Replacements in an antibody Fv modelled against a Rieske family ferredoxin

The target was a Rieske family ferredoxin from Pseudomonadota, possibly a single domain: MTDWIDVCEFDAIDDEDVRRFDHADKTYAIYRYEDKVYATDGLCTHEKIHLGDGLVMEHVIECPKHNGRFDIRDGRALGAPVCVNLRTWPARVHEGRVQLQPEES

The starting Fv, numbered sequentially along its heavy chain (HC) and light chain (LC), was: VH: EVQLVESGGGLVQPGGSLRLSCAASGFDFAYAKIHWVRQAPGQGLEWVAYIRVGKGRTSYADSVKGRFTISADTSKNTAYLQMNSLRAEDTAVYYCAREISGGSPGDSADAFDYWGQGTLVTVSS VL: DIQMTQSPSSLSASVGDRVTITCRASQSISLGVAWYQQKPGKAPKLLIYSTSNLASGVPSRFSGSRSGTDFTLTISSLQPEDFATYYCQQKAYGSRPYTFGQGTKVEIK

This is the structural model for those sequences.
Amino acid sequence: MTDWIDVCEFDAIDDEDVRRFDHADKTYAIYRYEDKVYATDGLCTHEKIHLGDGLVMEHVIECPKHNGRFDIRDGRALGAPVCVNLRTWPARVHEGRVQLQPEES
Amino acid sequence: EVQLVESGGGLVQPGGSLRLSCAASGFDFAYAKIHWVRQAPGQGLEWVAYIRVGKGRTSYADSVKGRFTISADTSKNTAYLQMNSLRAEDTAVYYCAREISGGSPGDSADAFDYWGQGTLVTVSS
Amino acid sequence: DIQMTQSPSSLSASVGDRVTITCRASQSISLGVAWYQQKPGKAPKLLIYSTSNLASGVPSRFSGSRSGTDFTLTISSLQPEDFATYYCQQKAYGSRPYTFGQGTKVEIK
Repeated sequence: MTDWIDVCEFDAIDDEDVRRFDHADKTYAIYRYEDKVYATDGLCTHEKIHLGDGLVMEHVIECPKHNGRFDIRDGRALGAPVCVNLRTWPARVHEGRVQLQPEES
Repeated sequence: EVQLVESGGGLVQPGGSLRLSCAASGFDFAYAKIHWVRQAPGQGLEWVAYIRVGKGRTSYADSVKGRFTISADTSKNTAYLQMNSLRAEDTAVYYCAREISGGSPGDSADAFDYWGQGTLVTVSS
Repeated sequence: DIQMTQSPSSLSASVGDRVTITCRASQSISLGVAWYQQKPGKAPKLLIYSTSNLASGVPSRFSGSRSGTDFTLTISSLQPEDFATYYCQQKAYGSRPYTFGQGTKVEIK
């Protein structure tokens, strides 16, 4: 079982925004909506564009360039042009810190 | 090619108003964060405001809150800074700048990778 | 708010010198800082983001590092085009404002 690792202060991510997080040669996207955080693979499954450049609308992340959309809660692709789901990772807010359970190396 | 071009600077009396424009090209404007940063003559840099263009989310320095309004028009690829109740201490060159892509390597990419040439605002009676 | 205090405020150096500029944050910050170069009459140019990442097109003689609340910009061998004013900048946290250091002017000796 992977331990929780520290990402950043909760307030370092604006509501309805996303930031990139790199750990152990893997890149993630960390999202905030209201008082919760979520995590997916960092790269869009359609093209290798980082979702840290995208727009968050409630629980939806929209990839730049081709406007592919995913649900940040479960990674589900929400229609063309994207058709492959994002992998998700456990994320939480604990004592004012954003934490992630990353892929084990 | 990424470009930002400011316009709208000039001479204005204290208490007056002025609207600056920042015309953007060469990137996905709707996905950008655009900042205004000013520099008084002979002084350092002072952050003024930003807008998350696609969301309309804004933030302001305390020195300008209630007097300045940042906005954007995605159909024109242009950000604006409406400056009201101008004071002598607002005299500066005003730059618009793009925040570096959130997909850049590292913890967070909150730096400004492209800047316009600046437009001078002089507030004087 | 977080204050960024640069030192020195100015320095004189010769071509080929190693130059070090320090920016101290008034509080611990979890993210990083950016460094900018500005020449007279020109807009600032990004040199380093996230404390140590070189911006595109920036020569490798520039480097950045951190020790606690002290952030350092180093120019390993000063070139004629490096005479300028340098600013550090802390990243925003939510609604916190961006804060620049007051600048360090690097002049020819």

All structures and binding effects described here were predicted by computation, and none was measured.

Trial 1 combined HC K55N in CDR-H2 with HC P105V in CDR-H3. The lysine had formed a salt bridge with target E16 and a hydrogen bond to the target V56 backbone, while the proline had grazed target R20 and D22. The change seemed to help predicted binding, and this design became the reference, the basis for further edits and comparisons. HC N55 hydrogen-bonded to the backbones of target E16 and V56, and HC V105 packed against target C8 and R19 while pairing backbones with R20. Unlike proline, valine has an amide hydrogen to donate, which may have contributed.

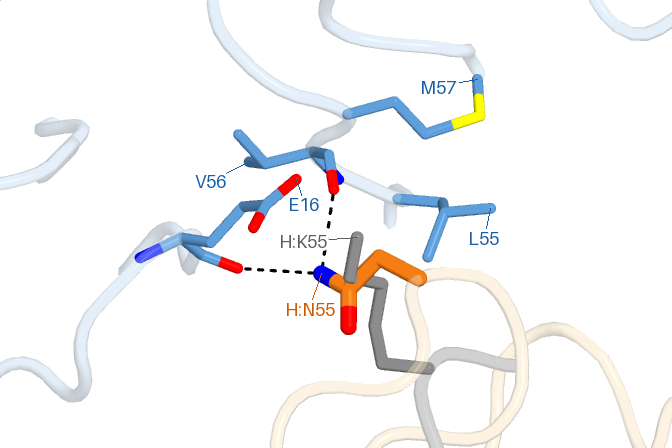
HC K55N is shown with the old side chain in gray, the new one in orange, and target E16, L55, V56 and M57 in blue. These views use one predicted model apiece and draw its polar contacts as dashes; only those that persist from model to model count as bonds in the text.

Trial 2 introduced HC Y50Q and HC R52P in CDR-H2. The tyrosine had packed against and hydrogen-bonded to target D14, and the arginine had paired with target D17 and rested on L55. The binder ended up binding far worse in the prediction. Glutamine scarcely reached D14, proline made no lasting contact, and the pose shifted, loosening HC N55. Proline may have distorted the loop.

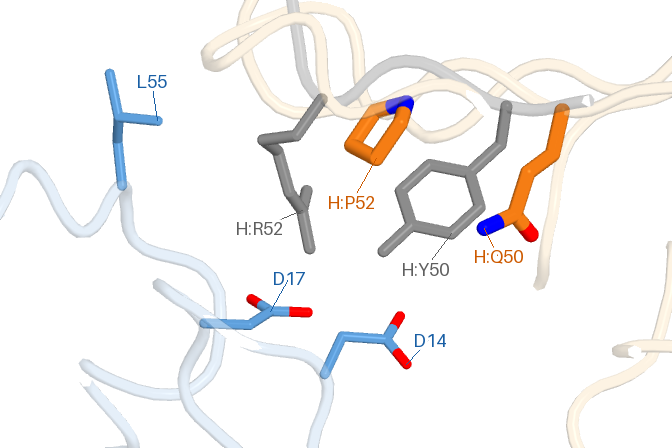
HC Y50Q and R52P are shown with target D14, D17 and L55.

Trial 3 replaced the same arginine through HC R52N and added LC S28Y at a CDR-L1 position without steady target contact. So edited, the binder was expected to bind about as strongly, and the reference was kept. HC N52 only brushed the target, LC Y28 remained unengaged, and HC K33 lost its salt bridge to target D14. The arginine thus appeared dispensable, so its lost salt bridge alone probably did not explain trial 2.

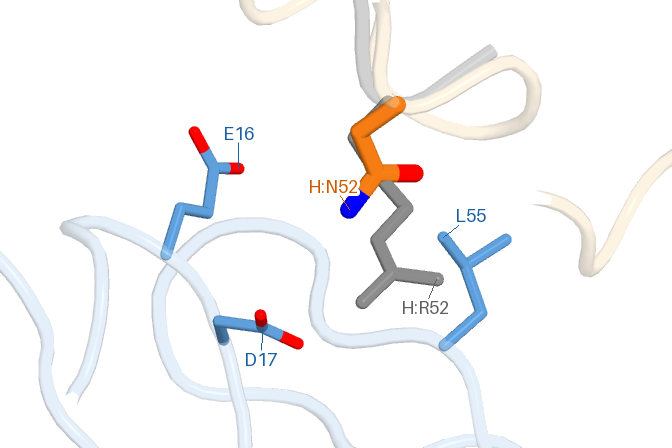
HC R52N is shown with target E16, D17 and L55.

Trial 4 paired HC R57G in CDR-H2 with LC L31F in CDR-L1. The arginine had formed salt bridges with target D15 and E16, and the leucine had lain against target A12. With these replacements, the binder ranked below the reference in predicted binding. Phenylalanine kept the A12 contact, whereas glycine held nothing, making the lost charge pairing the likelier cause.

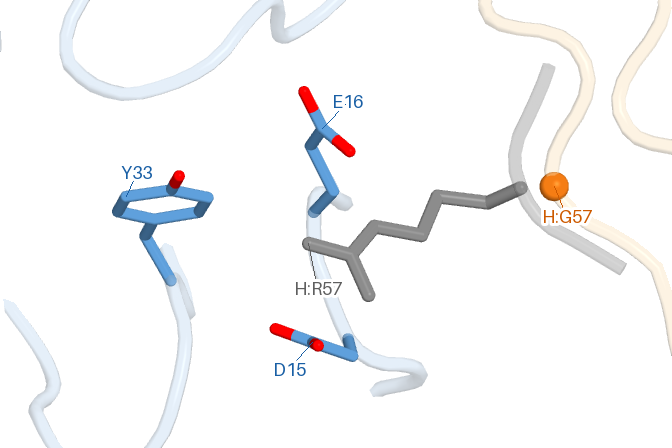
HC R57G is shown with target D15, E16 and Y33.

Trial 5 made HC Y31F in CDR-H1 and HC G102H in CDR-H3. The tyrosine had covered target G54, L55 and P64 and hydrogen-bonded to E62 and N67; the glycine backbone had bonded to target D53. Predicted binding improved, and the variant became the reference. HC F31 gave up the hydroxyl bonds but extended its packing to target E62 and C63, while HC H102 found no steady partner. This patch may prefer a nonpolar ring, although neither replacement was tested alone.

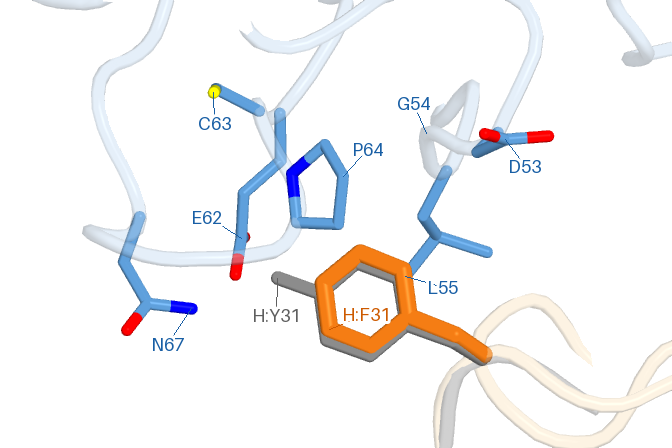
HC Y31F is shown with target residues including G54, L55, E62, C63, P64 and N67.

Trial 6 combined HC R57D, at the partner of target D15 and E16, with HC S101T, at a CDR-H3 serine that had grazed target R19. Computed binding dropped sharply. No reliable pose emerged, so new contacts could not be assigned, but an aspartate facing acidic side chains would plausibly be repelled.

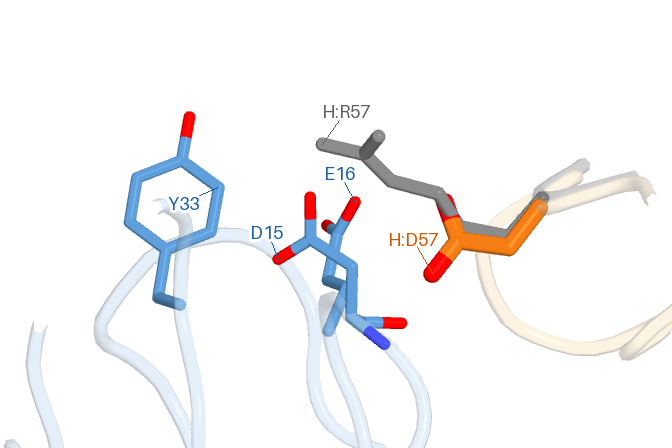
HC R57D is overlaid on the reference pose beside target D15, E16 and Y33.

Trial 7 introduced HC V105K and, in CDR-L3, LC K91N. The valine had packed against target C8, R19 and F21 and paired backbones with R20. The lysine had formed a salt bridge with target D14, close to the like-charged R19. The change seemed to hurt predicted binding badly. HC K105 merely skimmed target R20 and D22, and LC N91 disengaged. Either loss could have outweighed a new hydrogen bond from the HC H102 backbone to target D53.

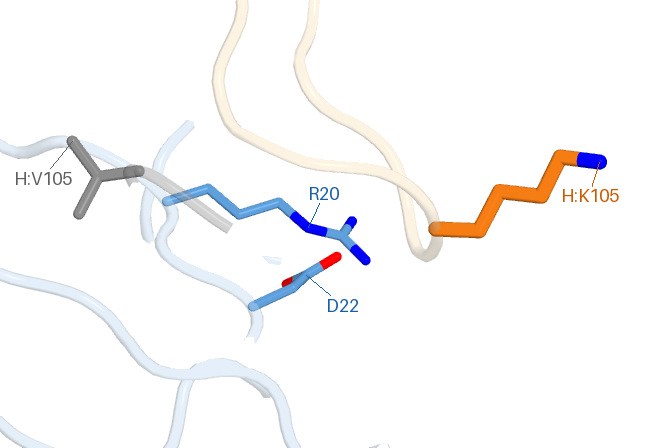
HC V105K is shown with target R20 and D22, with the reference overlaid on the new pose.

Trial 8 tested HC Y50R, at the tyrosine contacting target D14, with HC S101Q, at the serine near target R19. The binder ended up binding worse in the model. HC R50 formed a salt bridge with D14, and HC Q101 brushed target D53. A complementary charge may not have made up for the ring's packing.

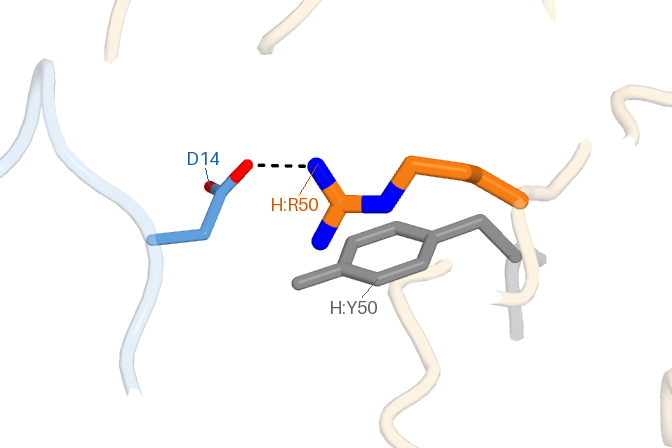
HC Y50R is shown with target D14.

Trial 9 applied HC Y50I and HC R52I to the partners of target D14, D17 and L55. Edited this way, the binder was expected to bind much less strongly. HC I50 hardly reached D14, HC I52 lay against D17, and HC F31 lost contact with target C63. Nonpolar side chains probably compensated poorly for displacing water from these carboxylates.

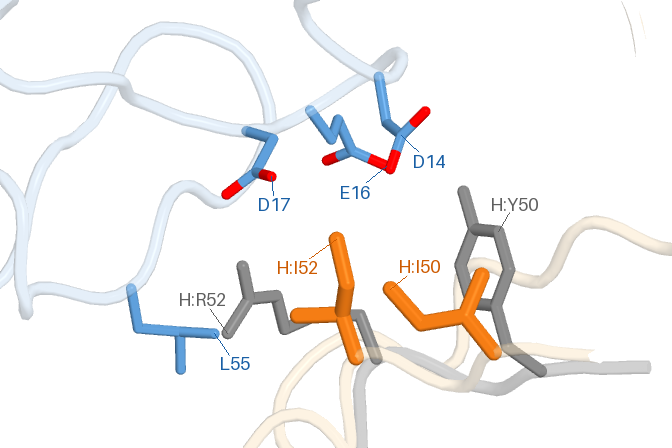
HC Y50I and R52I are shown with target D14, E16, D17 and L55.

Trial 10 made LC S30F in CDR-L1 and LC Y98F in CDR-L3, where the old residues had lightly touched target R97 and D14, respectively. The variant was predicted to rank far below the reference. LC F30 gained packing against target V7 and C8, but LC F98 made no steady contact. HC R52 also left target L55, and HC S108 lost its hydrogen bond to target R19, suggesting that the cost was partly indirect.

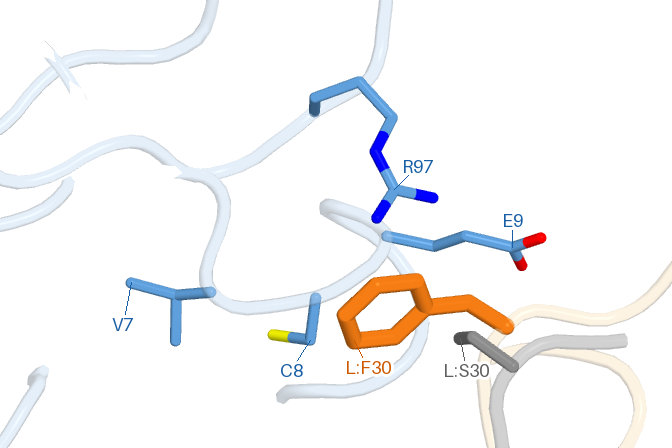
LC S30F is shown with target V7, C8, E9 and R97.

Trial 11 combined HC G103P, at a CDR-H3 glycine grazing target R20, with LC S30L, at the serine near target R97. Predicted binding was greatly reduced. Both new residues made only marginal contacts, which did not explain the result. The loop may have needed a backbone conformation accessible mainly to glycine.

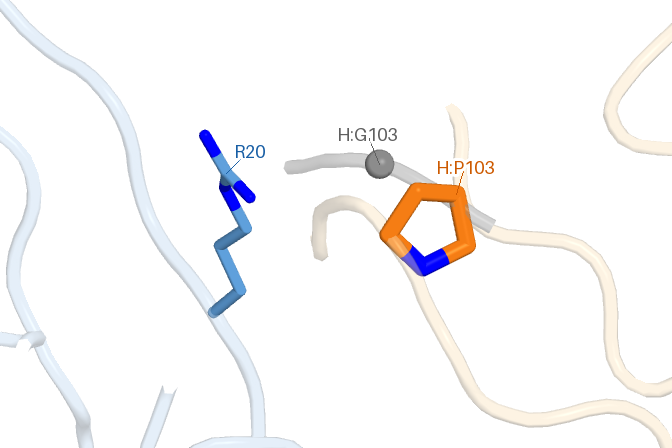
HC G103P is shown with target R20.

Trial 12 introduced HC D110R in CDR-H3 and LC G94M in CDR-L3. The aspartate had formed a salt bridge with target R19, and the glycine had just reached target D11. Modelled binding fell steeply. HC R110 paired with target D14 instead, while LC M94 packed against D14 and made a backbone hydrogen bond with D11. Target R19 lost its bonds to both HC D110 and HC S108, which probably mattered more than these gains.

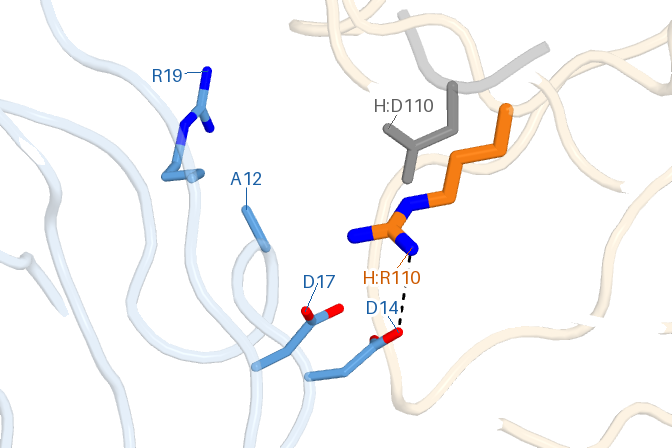
HC D110R is shown with target A12, D14, D17 and R19.

Trial 13 paired HC N55M with LC G94W. The asparagine had hydrogen-bonded to the backbones of target E16 and V56, and the glycine had bordered target D11. The change seemed to do considerable harm to predicted binding. Methionine retained only packing against E16, and tryptophan rested on D11. Both lysine and asparagine had been able to donate a hydrogen bond to the target backbone here, so the missing donor was a plausible cause, as was added bulk at LC 94.

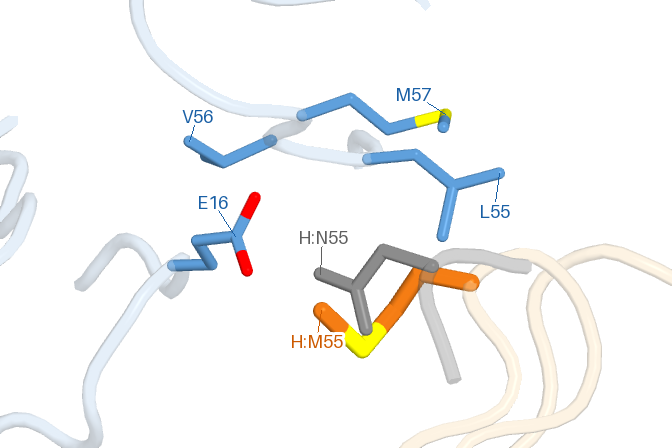
HC N55M is shown with target E16, L55, V56 and M57.

Trial 14 made HC F31I and HC S101T. The ring had spanned target G54, L55 and E62 through P64, and the serine had skimmed target R19. The binder ended up with weaker computed binding. HC I31 reached only L55 and P64, while HC T101 grazed target D53 and HC H102 engaged it. A branched side chain apparently covered the patch less well than a flat ring.

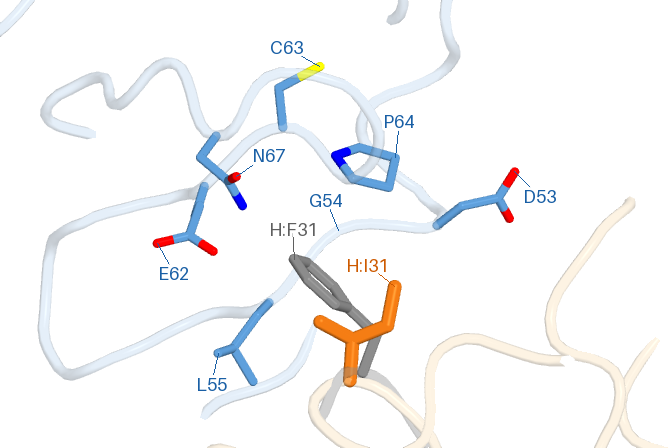
HC F31I is shown with target residues including G54, L55, E62, C63 and P64.

Trial 15 introduced HC G54I in CDR-H2 and HC G103A. The first glycine had lightly touched target L55 and M57, and the second target R20. With both replaced, the binder was expected to bind far less strongly. The pose was too uncertain to interpret, although either site may have lacked room for a side chain or required glycine's flexibility.

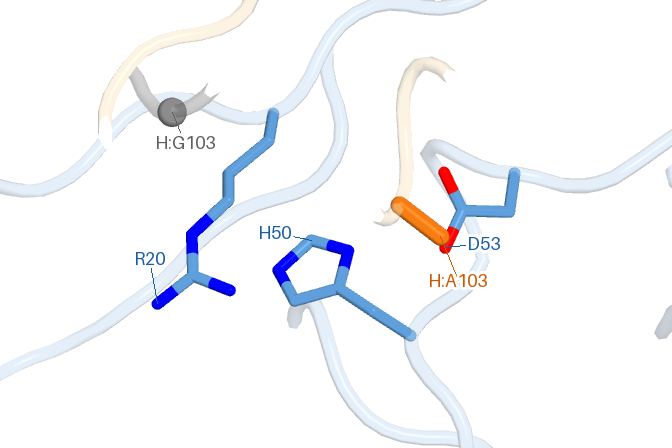
HC G103A is overlaid on the reference pose beside target R20, H50 and D53.

Trial 16 combined HC S101P and HC S104T in CDR-H3. The first serine had grazed target R19; the second had packed against target F21 and D22 and bonded to the D22 backbone. Predicted binding rose, and the variant became the reference. HC P101 only brushed target D53, and HC T104 only R20 and D53, but HC H102 gained a hydrogen bond to target D17. The benefit may therefore have come from a reshaped or stiffened loop.

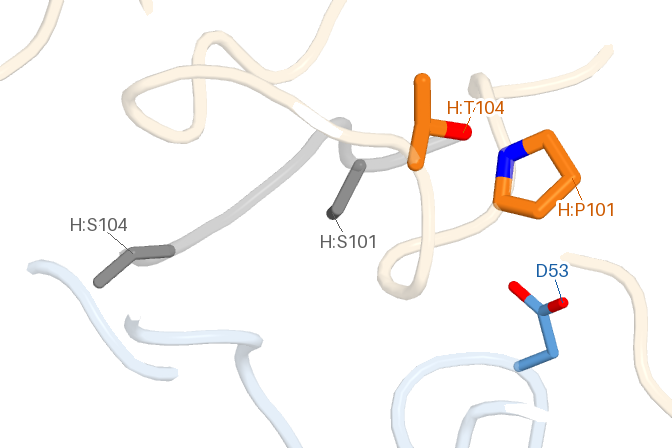
HC S101P and S104T are shown with target D53, with the previous reference overlaid on the new pose.

The best design carried HC Y31F, K55N, S101P, G102H, S104T and P105V. It had a confidently modelled interface and was predicted to bind far better than the starting Fv. Its sequence was: VH: EVQLVESGGGLVQPGGSLRLSCAASGFDFAFAKIHWVRQAPGQGLEWVAYIRVGNGRTSYADSVKGRFTISADTSKNTAYLQMNSLRAEDTAVYYCAREIPHGTVGDSADAFDYWGQGTLVTVSS VL: DIQMTQSPSSLSASVGDRVTITCRASQSISLGVAWYQQKPGKAPKLLIYSTSNLASGVPSRFSGSRSGTDFTLTISSLQPEDFATYYCQQKAYGSRPYTFGQGTKVEIK

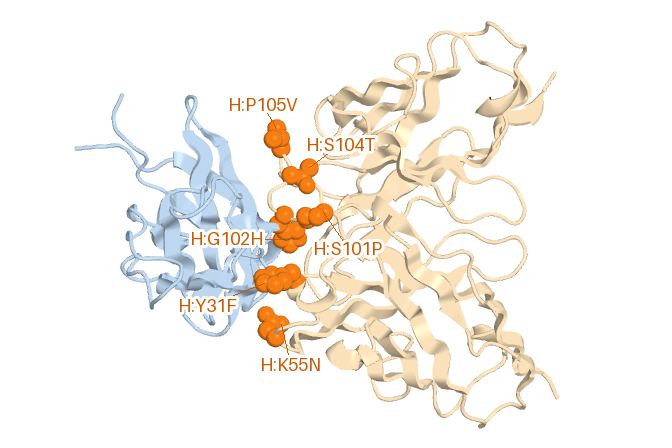
The final complex is shown with the target in pale blue, the binder in pale orange and the replaced side chains as orange spheres.

Overall, the predictions favored positive charges and hydrogen-bond donors facing the acidic target stretch from D14 to D17. HC K33, Y50, R57 and H102 and LC K91 supplied these, as did HC R52, although asparagine was tolerated there. Target R19 was best met by the acidic HC D110, supported by HC S108. The models also preferred an aromatic ring at HC 31 against target L55 and P64, and a short donor at HC 55 for the target backbone. In the final complex, LC S30, L31 and Y93 covered target E9, D11 and A12.

The favored CDR-H3 ran P101, H102, G103, T104 and V105, perhaps partly for its shape, since the valine was no longer among the main final contacts. The predictions argued against removing or reversing the charge at HC 57, reversing it at HC 110, replacing HC Y50, giving side chains to HC G54, HC G103 or LC G94, and placing hydrophobic bulk at LC 30. They also disfavored HC V105K together with LC K91N. Because every trial changed two residues, these preferences for individual positions remained inferences.